# Side-chain substitutions in a minibinder against ribosomal protein eL8

The binder covered a mostly helical surface of the large ribosomal subunit protein eL8 from Nitrososphaerota, where a histidine and several nonpolar side chains lie among glutamates. Every effect on binding described here came from a computational assessment of the interface, and neither outcomes nor structures were measured experimentally.

Target sequence: MGKAYYIKFETPPDLVSPILEALRVAATSGKVKKGTNEVTKAIERGSSKLIIIAEDVEPPEVVAHLPLLCEEQGAAFAFVPTRQDIGKSLGIDVVTAAAAILDAGDAQHIVDQVITSIEKIKGGSSAQ

Starting binder sequence: DEEEEDEEIIEETMRYYRNGERVEEVFEIFLRWFRRGIRRGESRRFRRMYLRLLEEIREEEEAQ

Modelled complex:
């Protein structure tokens, strides 16, 4: 019914496909990390361009620390509907709760657009 | 002493759970400590406690 408490903002539905495309392109032309543990380490090291978190993680506590960590470390993050979407973008048969783009490769322009759009959502009401 | 402090944080958090608080609320309480730990450069320490809390709560849920 409602969304899990770790979902800090609604990613615009029209950004979901660009986010997943960016992940897919970065997986082949850049550098990505997959899985909650590797994503957590990437955020702590400050090496990530964009963190992607699934909205259907059970239990939500598997990923609930990620938005917190991103906020404190200044990492950009966004949500996509399912772990299956993330897994498919990475070209793997397993579901994946979170992924990190470290080097966007050929997806740099997409990643830049996504980050800009997310920053507008997070800062729109107070920034204007 | 650090180990003892970690144990006290875990035990305090578990008391909320055992007193009937929802799992979400229990973890929101712990996430306040986690945020503080991250700001102090101790994110690995608090991540270990977080994973331990997950395991303990899951085990108690299964034992019921």
């Amino acid at each position: 019914m409602g969304k899990a408490y770790y979902i800090k903002f609604e990613t615009p539905p029209d950004l979901v496909s660009p986010i997943l495309e960016a992940l897919r392109v970065a997986a082949t032309s850049g550098k990505v990390k997959k899985g909650t543990n590797e994503v957590t380490k990437a955020i702590e090291r400050g090496s990530s361009k964009l963190i992607i978190i699934a909205e259907d993680v059970e239990p939500p506590e598997v990923v609930a620390h990620l938005p917190l960590l991103c906020e404190e470390q200044g990492a950009a993050f966004a949500f996509v509907p399912t772990r299956q979407d993330i897994g498919k973008s990475l070209g793997i048969d397993v579901v994946t709760a979170a992924a990190a783009i470290l080097d966007a490769g050929d997806a740099q322009h997409i990643v830049d657009q996504v980050i800009t759009s997310i920053e507008k959502i997070k800062g729109g009401s107070s920034a204007q | 002493d650090e180990e003892e402090e970690d144990e006290e944080i875990i035990e305090e958090t578990m008391r909320y759970y055992r007193n009937g608080e929802r799992v979400e609320e229990v973890f929101e309480i712990f996430l306040r400590w986690f945020r503080r730990g991250i700001r102090r450069g101790e994110s690995r320490r608090f991540r270990r406690m977080y994973l331990r809390l997950l395991e303990e709560i899951r085990e108690e849920e299964e034992a019921q």

The 64-residue binder met this surface with its second and third helices. Each variant was made from, and compared with, the best design so far, called the parent sequence.

## 1. F27->Y

The binder's F27, in helix 2, lay against target E61. With F27->Y, the design was a poorer predicted binder, and no reliable bound arrangement emerged. The added hydroxyl may have been hard to accommodate there.

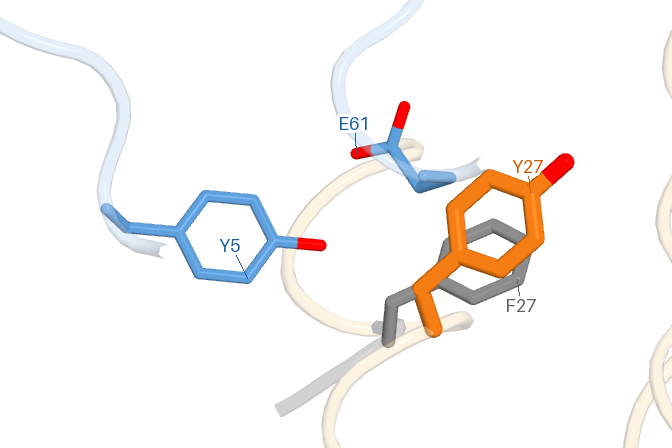
F27->Y near target Y5 and E61, with the old side chain gray, the new one orange and target residues blue. Each close-up shows one of several predicted models, with close polar atoms joined by dashes; a bond that most other predictions lack is treated as absent in the text.

## 2. F34->M and L51->F

F34, in helix 2, touched target H65 and L68, while L51, in helix 3, had no steady partner on the target. Together, F34->M and L51->F scored above the starting design and were carried forward. M34 kept both contacts, F51 reached H65, and binder R47 gained packing against target E44. A flexible methionine and a larger ring may have enclosed the histidine better, though neither was tested alone.

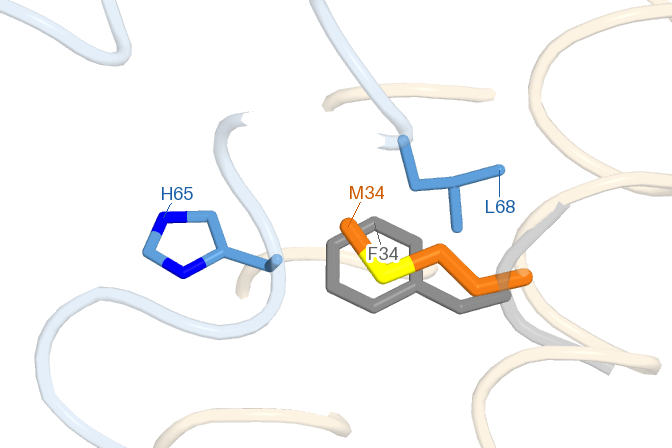
F34->M beside target H65 and L68.

## 3. E28->F and F51->L

E28->F replaced a helix 2 residue resting on target Y5, and F51->L removed the ring adjoining target H65. This variant scored far below the parent sequence and could not be placed confidently. Losing the ring may have mattered, but so may the bulky nonpolar group at 28.

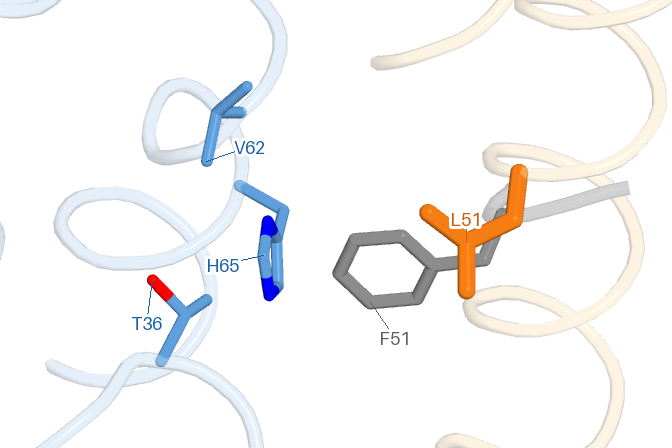
F51->L with target T36, V62 and H65.

## 4. E28->P and M34->N

E28->P altered the same neighbor of target Y5, while M34->N shortened the side chain covering target H65 and L68. The result was a much poorer predicted binder, with no dependable placement. Proline disrupts helical hydrogen bonding and asparagine suits nonpolar packing poorly, so either could have been responsible.

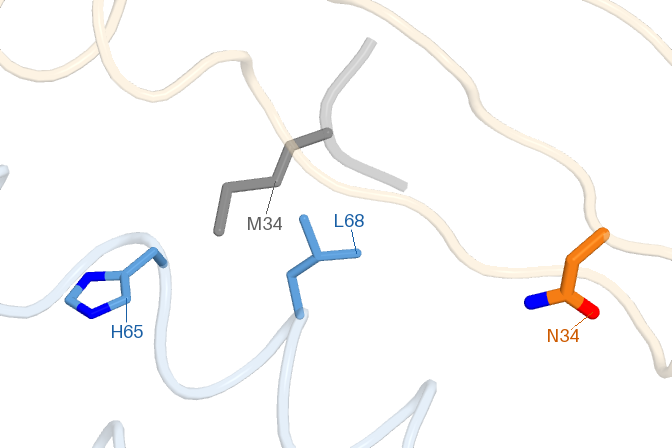
M34->N beside target H65 and L68.

## 5. R47->E

R47, in helix 3, packed against target T40 and E44 and formed a salt bridge with the latter. Reversing its charge through R47->E left the design scoring far below the parent sequence. No trustworthy complex was obtained, but repulsion from E44 was a likely cause.

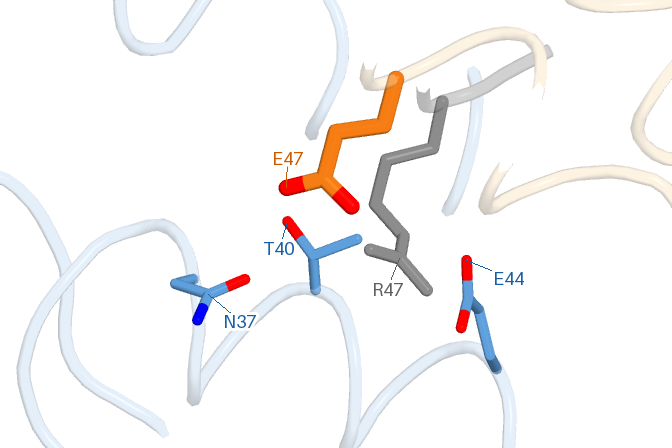
R47->E with target N37, T40 and E44.

## 6. E24->R and F27->L

In helix 2, E24 touched target Y5 and F27 touched target E61. Combining E24->R with F27->L produced a far poorer predicted binder whose position on the target was uncertain. Leucine lacks the broad face of a ring, although this pair alone could not separate that loss from the charge reversal.

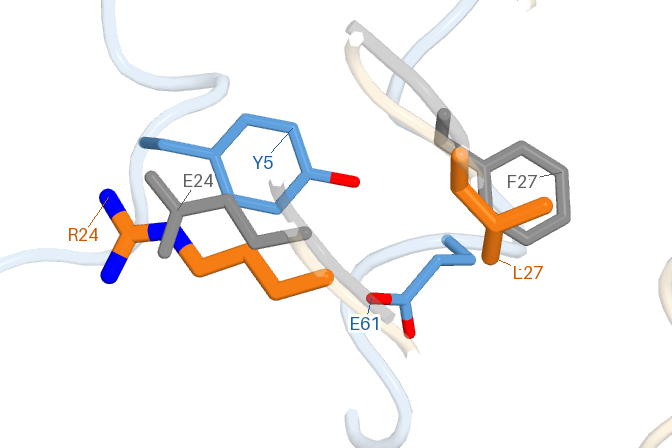
E24->R and F27->L near target Y5 and E61.

## 7. F27->M and R58->S

F27->M exchanged the ring on target E61 for a flexible chain, and R58->S shortened a helix 3 residue that only grazed target P59 and V62. The variant scored below the parent sequence. M27 still met E61, whereas S58 made no steady contact. Methionine perhaps fitted less snugly, but losing the arginine could also have contributed.

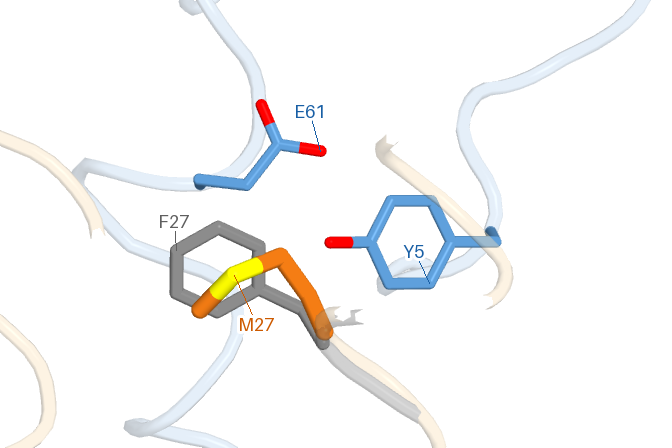
F27->M near target Y5 and E61.

## 8. R39->Q and R47->K

R39, in helix 2, formed a salt bridge with target E72, as R47 did with target E44. With R39->Q and R47->K, the design fell far below the parent sequence and had no convincing bound position. Lysine kept its charge while glutamine did not, pointing tentatively to the loss of pairing with E72.

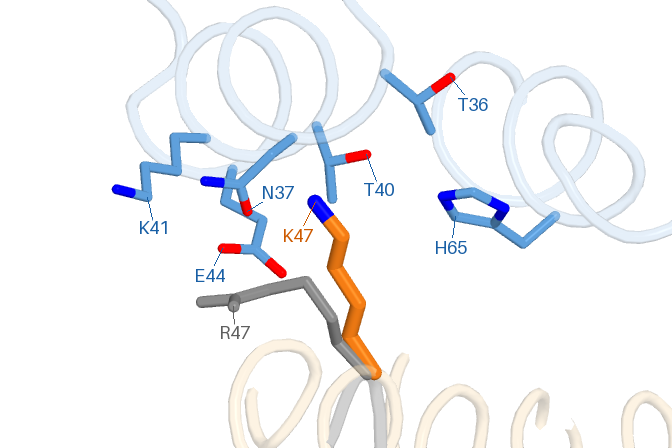
R47->K among target T36, N37, T40, K41, E44 and H65.

## 9. F27->P and L54->N

F27->P and L54->N changed residues that approached target E61 from different helices, with L54, in helix 3, also touching target V62. A much poorer predicted binder resulted, and its contacts could not be assigned reliably. Proline probably distorted helix 2, and asparagine would have offered V62 little nonpolar surface.

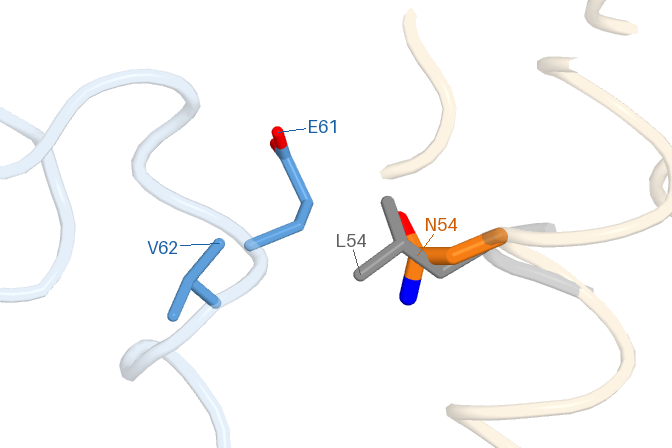
L54->N beside target E61 and V62.

## 10. R39->F and R47->T

R39->F and R47->T replaced the arginines paired with target E72 and E44, respectively. This variant scored far below the parent sequence and yielded no credible complex. Both salt bridges were forfeited at once, so their separate worth remained unclear.

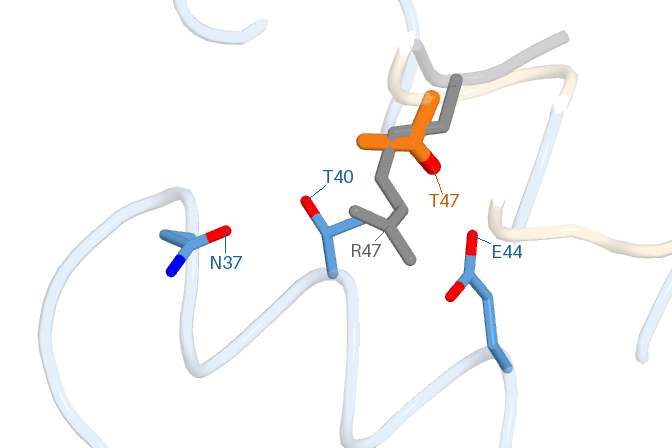
R47->T with target N37, T40 and E44.

## 11. S43->R

S43, early in helix 3, touched target E44 and hydrogen-bonded to it. S43->R made the design a poorer predicted binder. The arginine still packed against E44 and bonded to its backbone, but formed no salt bridge. It may therefore have added bulk without gaining much from its charge.

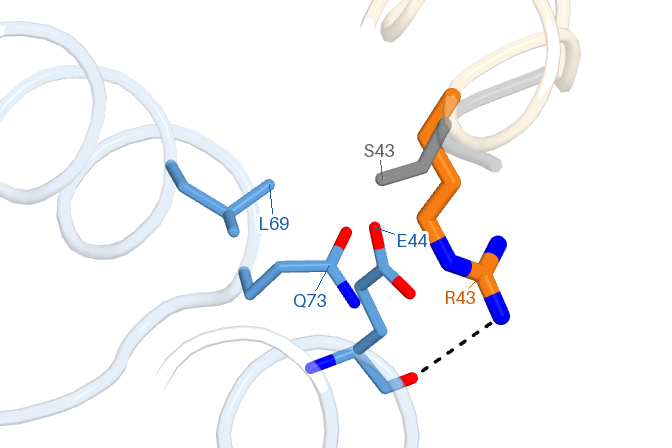
S43->R with target E44, L69 and Q73.

## 12. R47->T

R47->T was next made alone, removing the side chain that lay on target T40 and paired with target E44. It scored above the parent sequence and was retained. T47 hydrogen-bonded to E44, and binder M34 gained contact with target L69. A compact polar residue perhaps let the helices settle closer, whereas glutamate had brought an unfavorable charge. The result also implicated R39->F in the decline of variant 10.

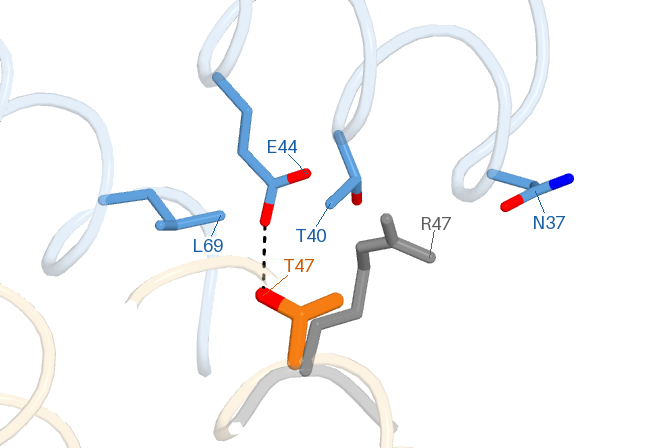
R47->T with target N37, T40, E44 and L69.

## 13. I38->H and Y50->S

I38, in helix 2, contacted target L68, L69 and E72. Y50, in helix 3, lay against target E61 and H65 and hydrogen-bonded to the E61 backbone. Introducing I38->H and Y50->S gave a far poorer predicted binder with no well-defined placement. Histidine was probably too polar for the leucines, and serine too short to replace tyrosine, though their effects were not separated.

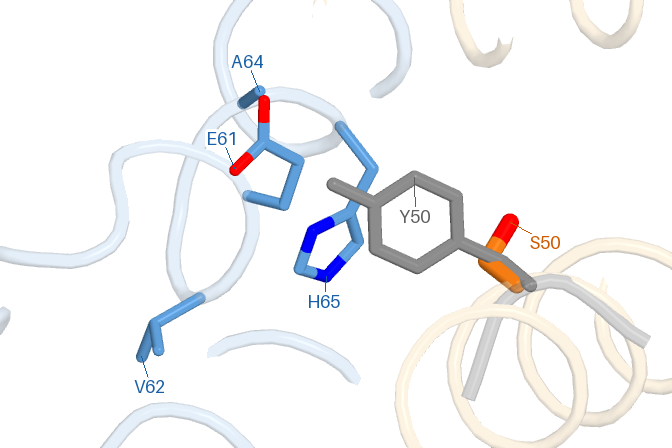
Y50->S with target E61, V62, A64 and H65.

## 14. Y50->L and L54->V

Y50->L removed the ring and hydroxyl facing target E61 and H65, while L54->V trimmed the residue on target E61 and V62. The pair scored far below the parent sequence, leaving the bound geometry unresolved. Nonpolar character alone was apparently insufficient when both side chains shrank.

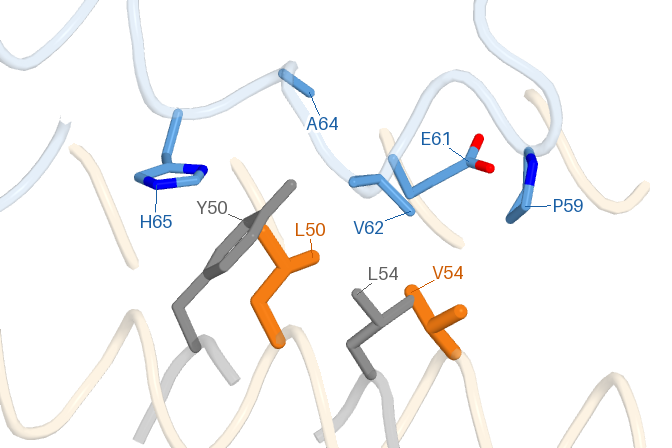
Y50->L and L54->V with target P59, E61, V62, A64 and H65.

## 15. E24->Q and Y50->F

E24->Q neutralized a residue touching target Y5, and Y50->F deleted the hydroxyl bonded to the target's E61 backbone. The variant was a poorer predicted binder. Q24 still touched Y5, and F50 still packed against E61 and H65. The missing hydrogen bond was the likeliest explanation, although Q24 could not be excluded.

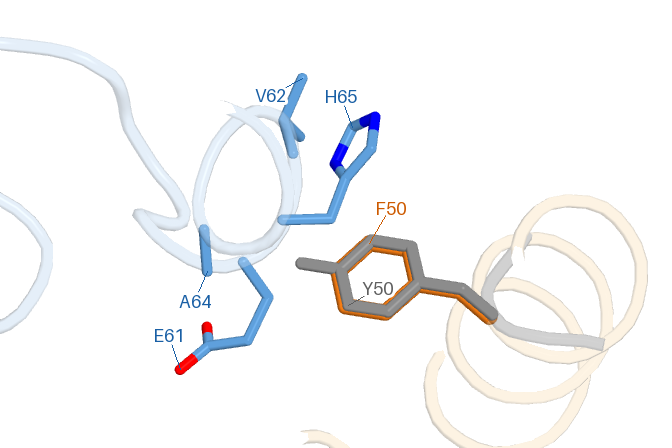
Y50->F with target E61, V62, A64 and H65.

## 16. I10->V

I10, in helix 1, had no lasting contact with the target. I10->V scored about level with the parent sequence and was not adopted. Valine likewise stayed clear of the interface, which probably explained the indifference.

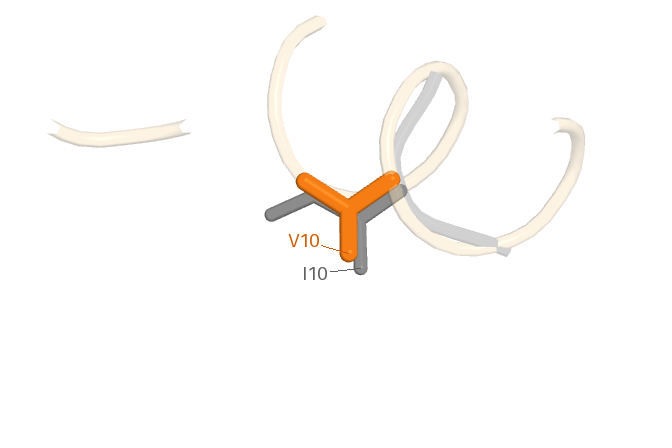
I10->V, with no target residue close enough to be drawn.

## 17. Y50->N

Y50->N put a short amide in place of the tyrosine that contacted target H65 and bonded to the backbone of target E61. On its own, it made a far poorer predicted binder that could not be positioned with confidence. Asparagine can donate a hydrogen bond, but presumably lacked the reach and packing surface of the ring.

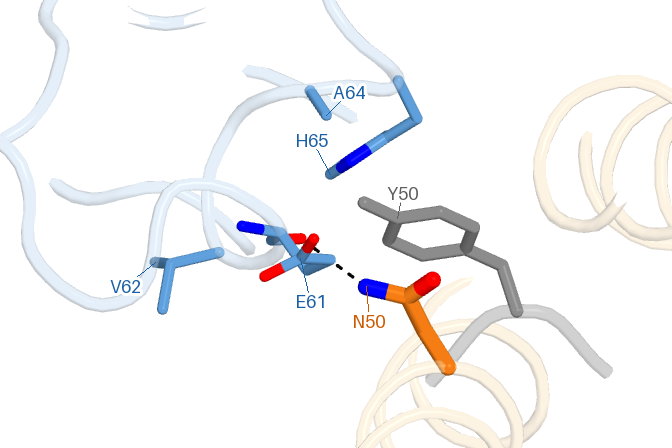
Y50->N with target E61, V62, A64 and H65.

## 18. D1->S and E24->R

D1 sat at the binder's amino terminus without a steady target contact, and E24 rested on target Y5. D1->S with E24->R scored above the parent sequence, and both were kept. S1 remained unengaged and R24 still touched Y5, while binder T47 and F51 gained contact with target T40. Both substitutions removed negative charge, which may have suited this acidic surface, but neither was isolated. Tolerance of R24 here suggested that F27->L had caused the decline in variant 6.

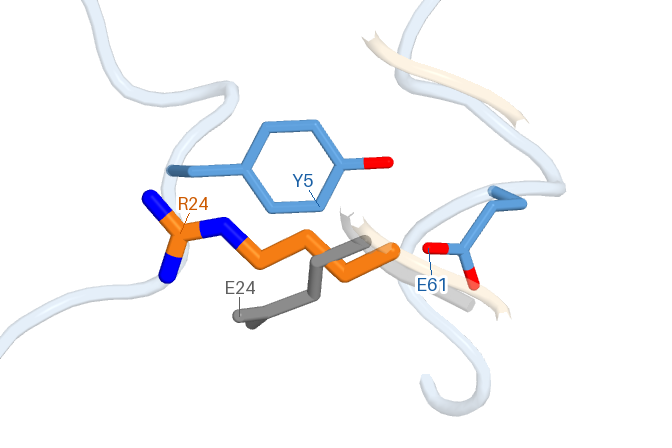
E24->R near target Y5 and E61.

## The resulting design and the preferences of the target

The best design carried D1->S, E24->R, F34->M, R47->T and L51->F. It was a far better predicted binder than the starting design, with a confidently modelled interface.

Final binder sequence: SEEEEDEEIIEETMRYYRNGERVREVFEIFLRWMRRGIRRGESRRFTRMYFRLLEEIREEEEAQ

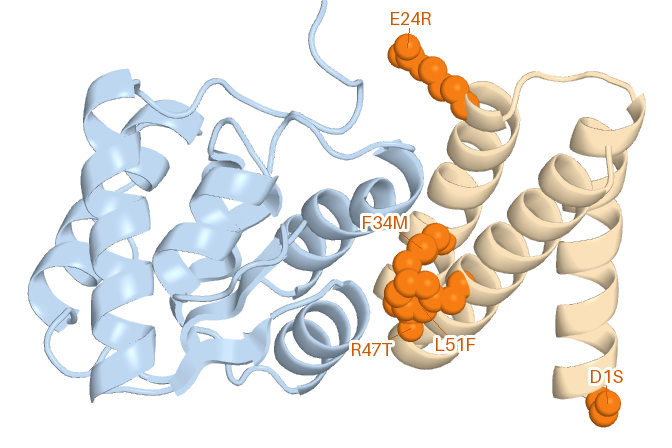
The final complex, with the target pale blue, the binder pale orange and the side chains that differ from the start as orange spheres.

The predictions favored a largely nonpolar center, with binder L31, M34, I38 and F51 covering target H65, L68 and L69. Beside it, binder F27 and L54 packed against target E61, and Y50 supplied both a ring and a hydrogen bond to that residue's backbone. Every variant altering F27 or Y50 scored below its parent sequence.

At the edges, the models favored binder R39 paired with target E72, alongside R35, whose salt bridges to target E71 and E72 went untested. Small hydroxyl-bearing residues suited binder positions 43 and 47, which finally bonded to target Q73 and E44, and arginine at 24 was accommodated against target Y5. The predictions argued against glutamate at 47, arginine at 43 and loss of charge at 39, and, on the evidence of paired substitutions, against proline in helix 2 or polar residues in the nonpolar center.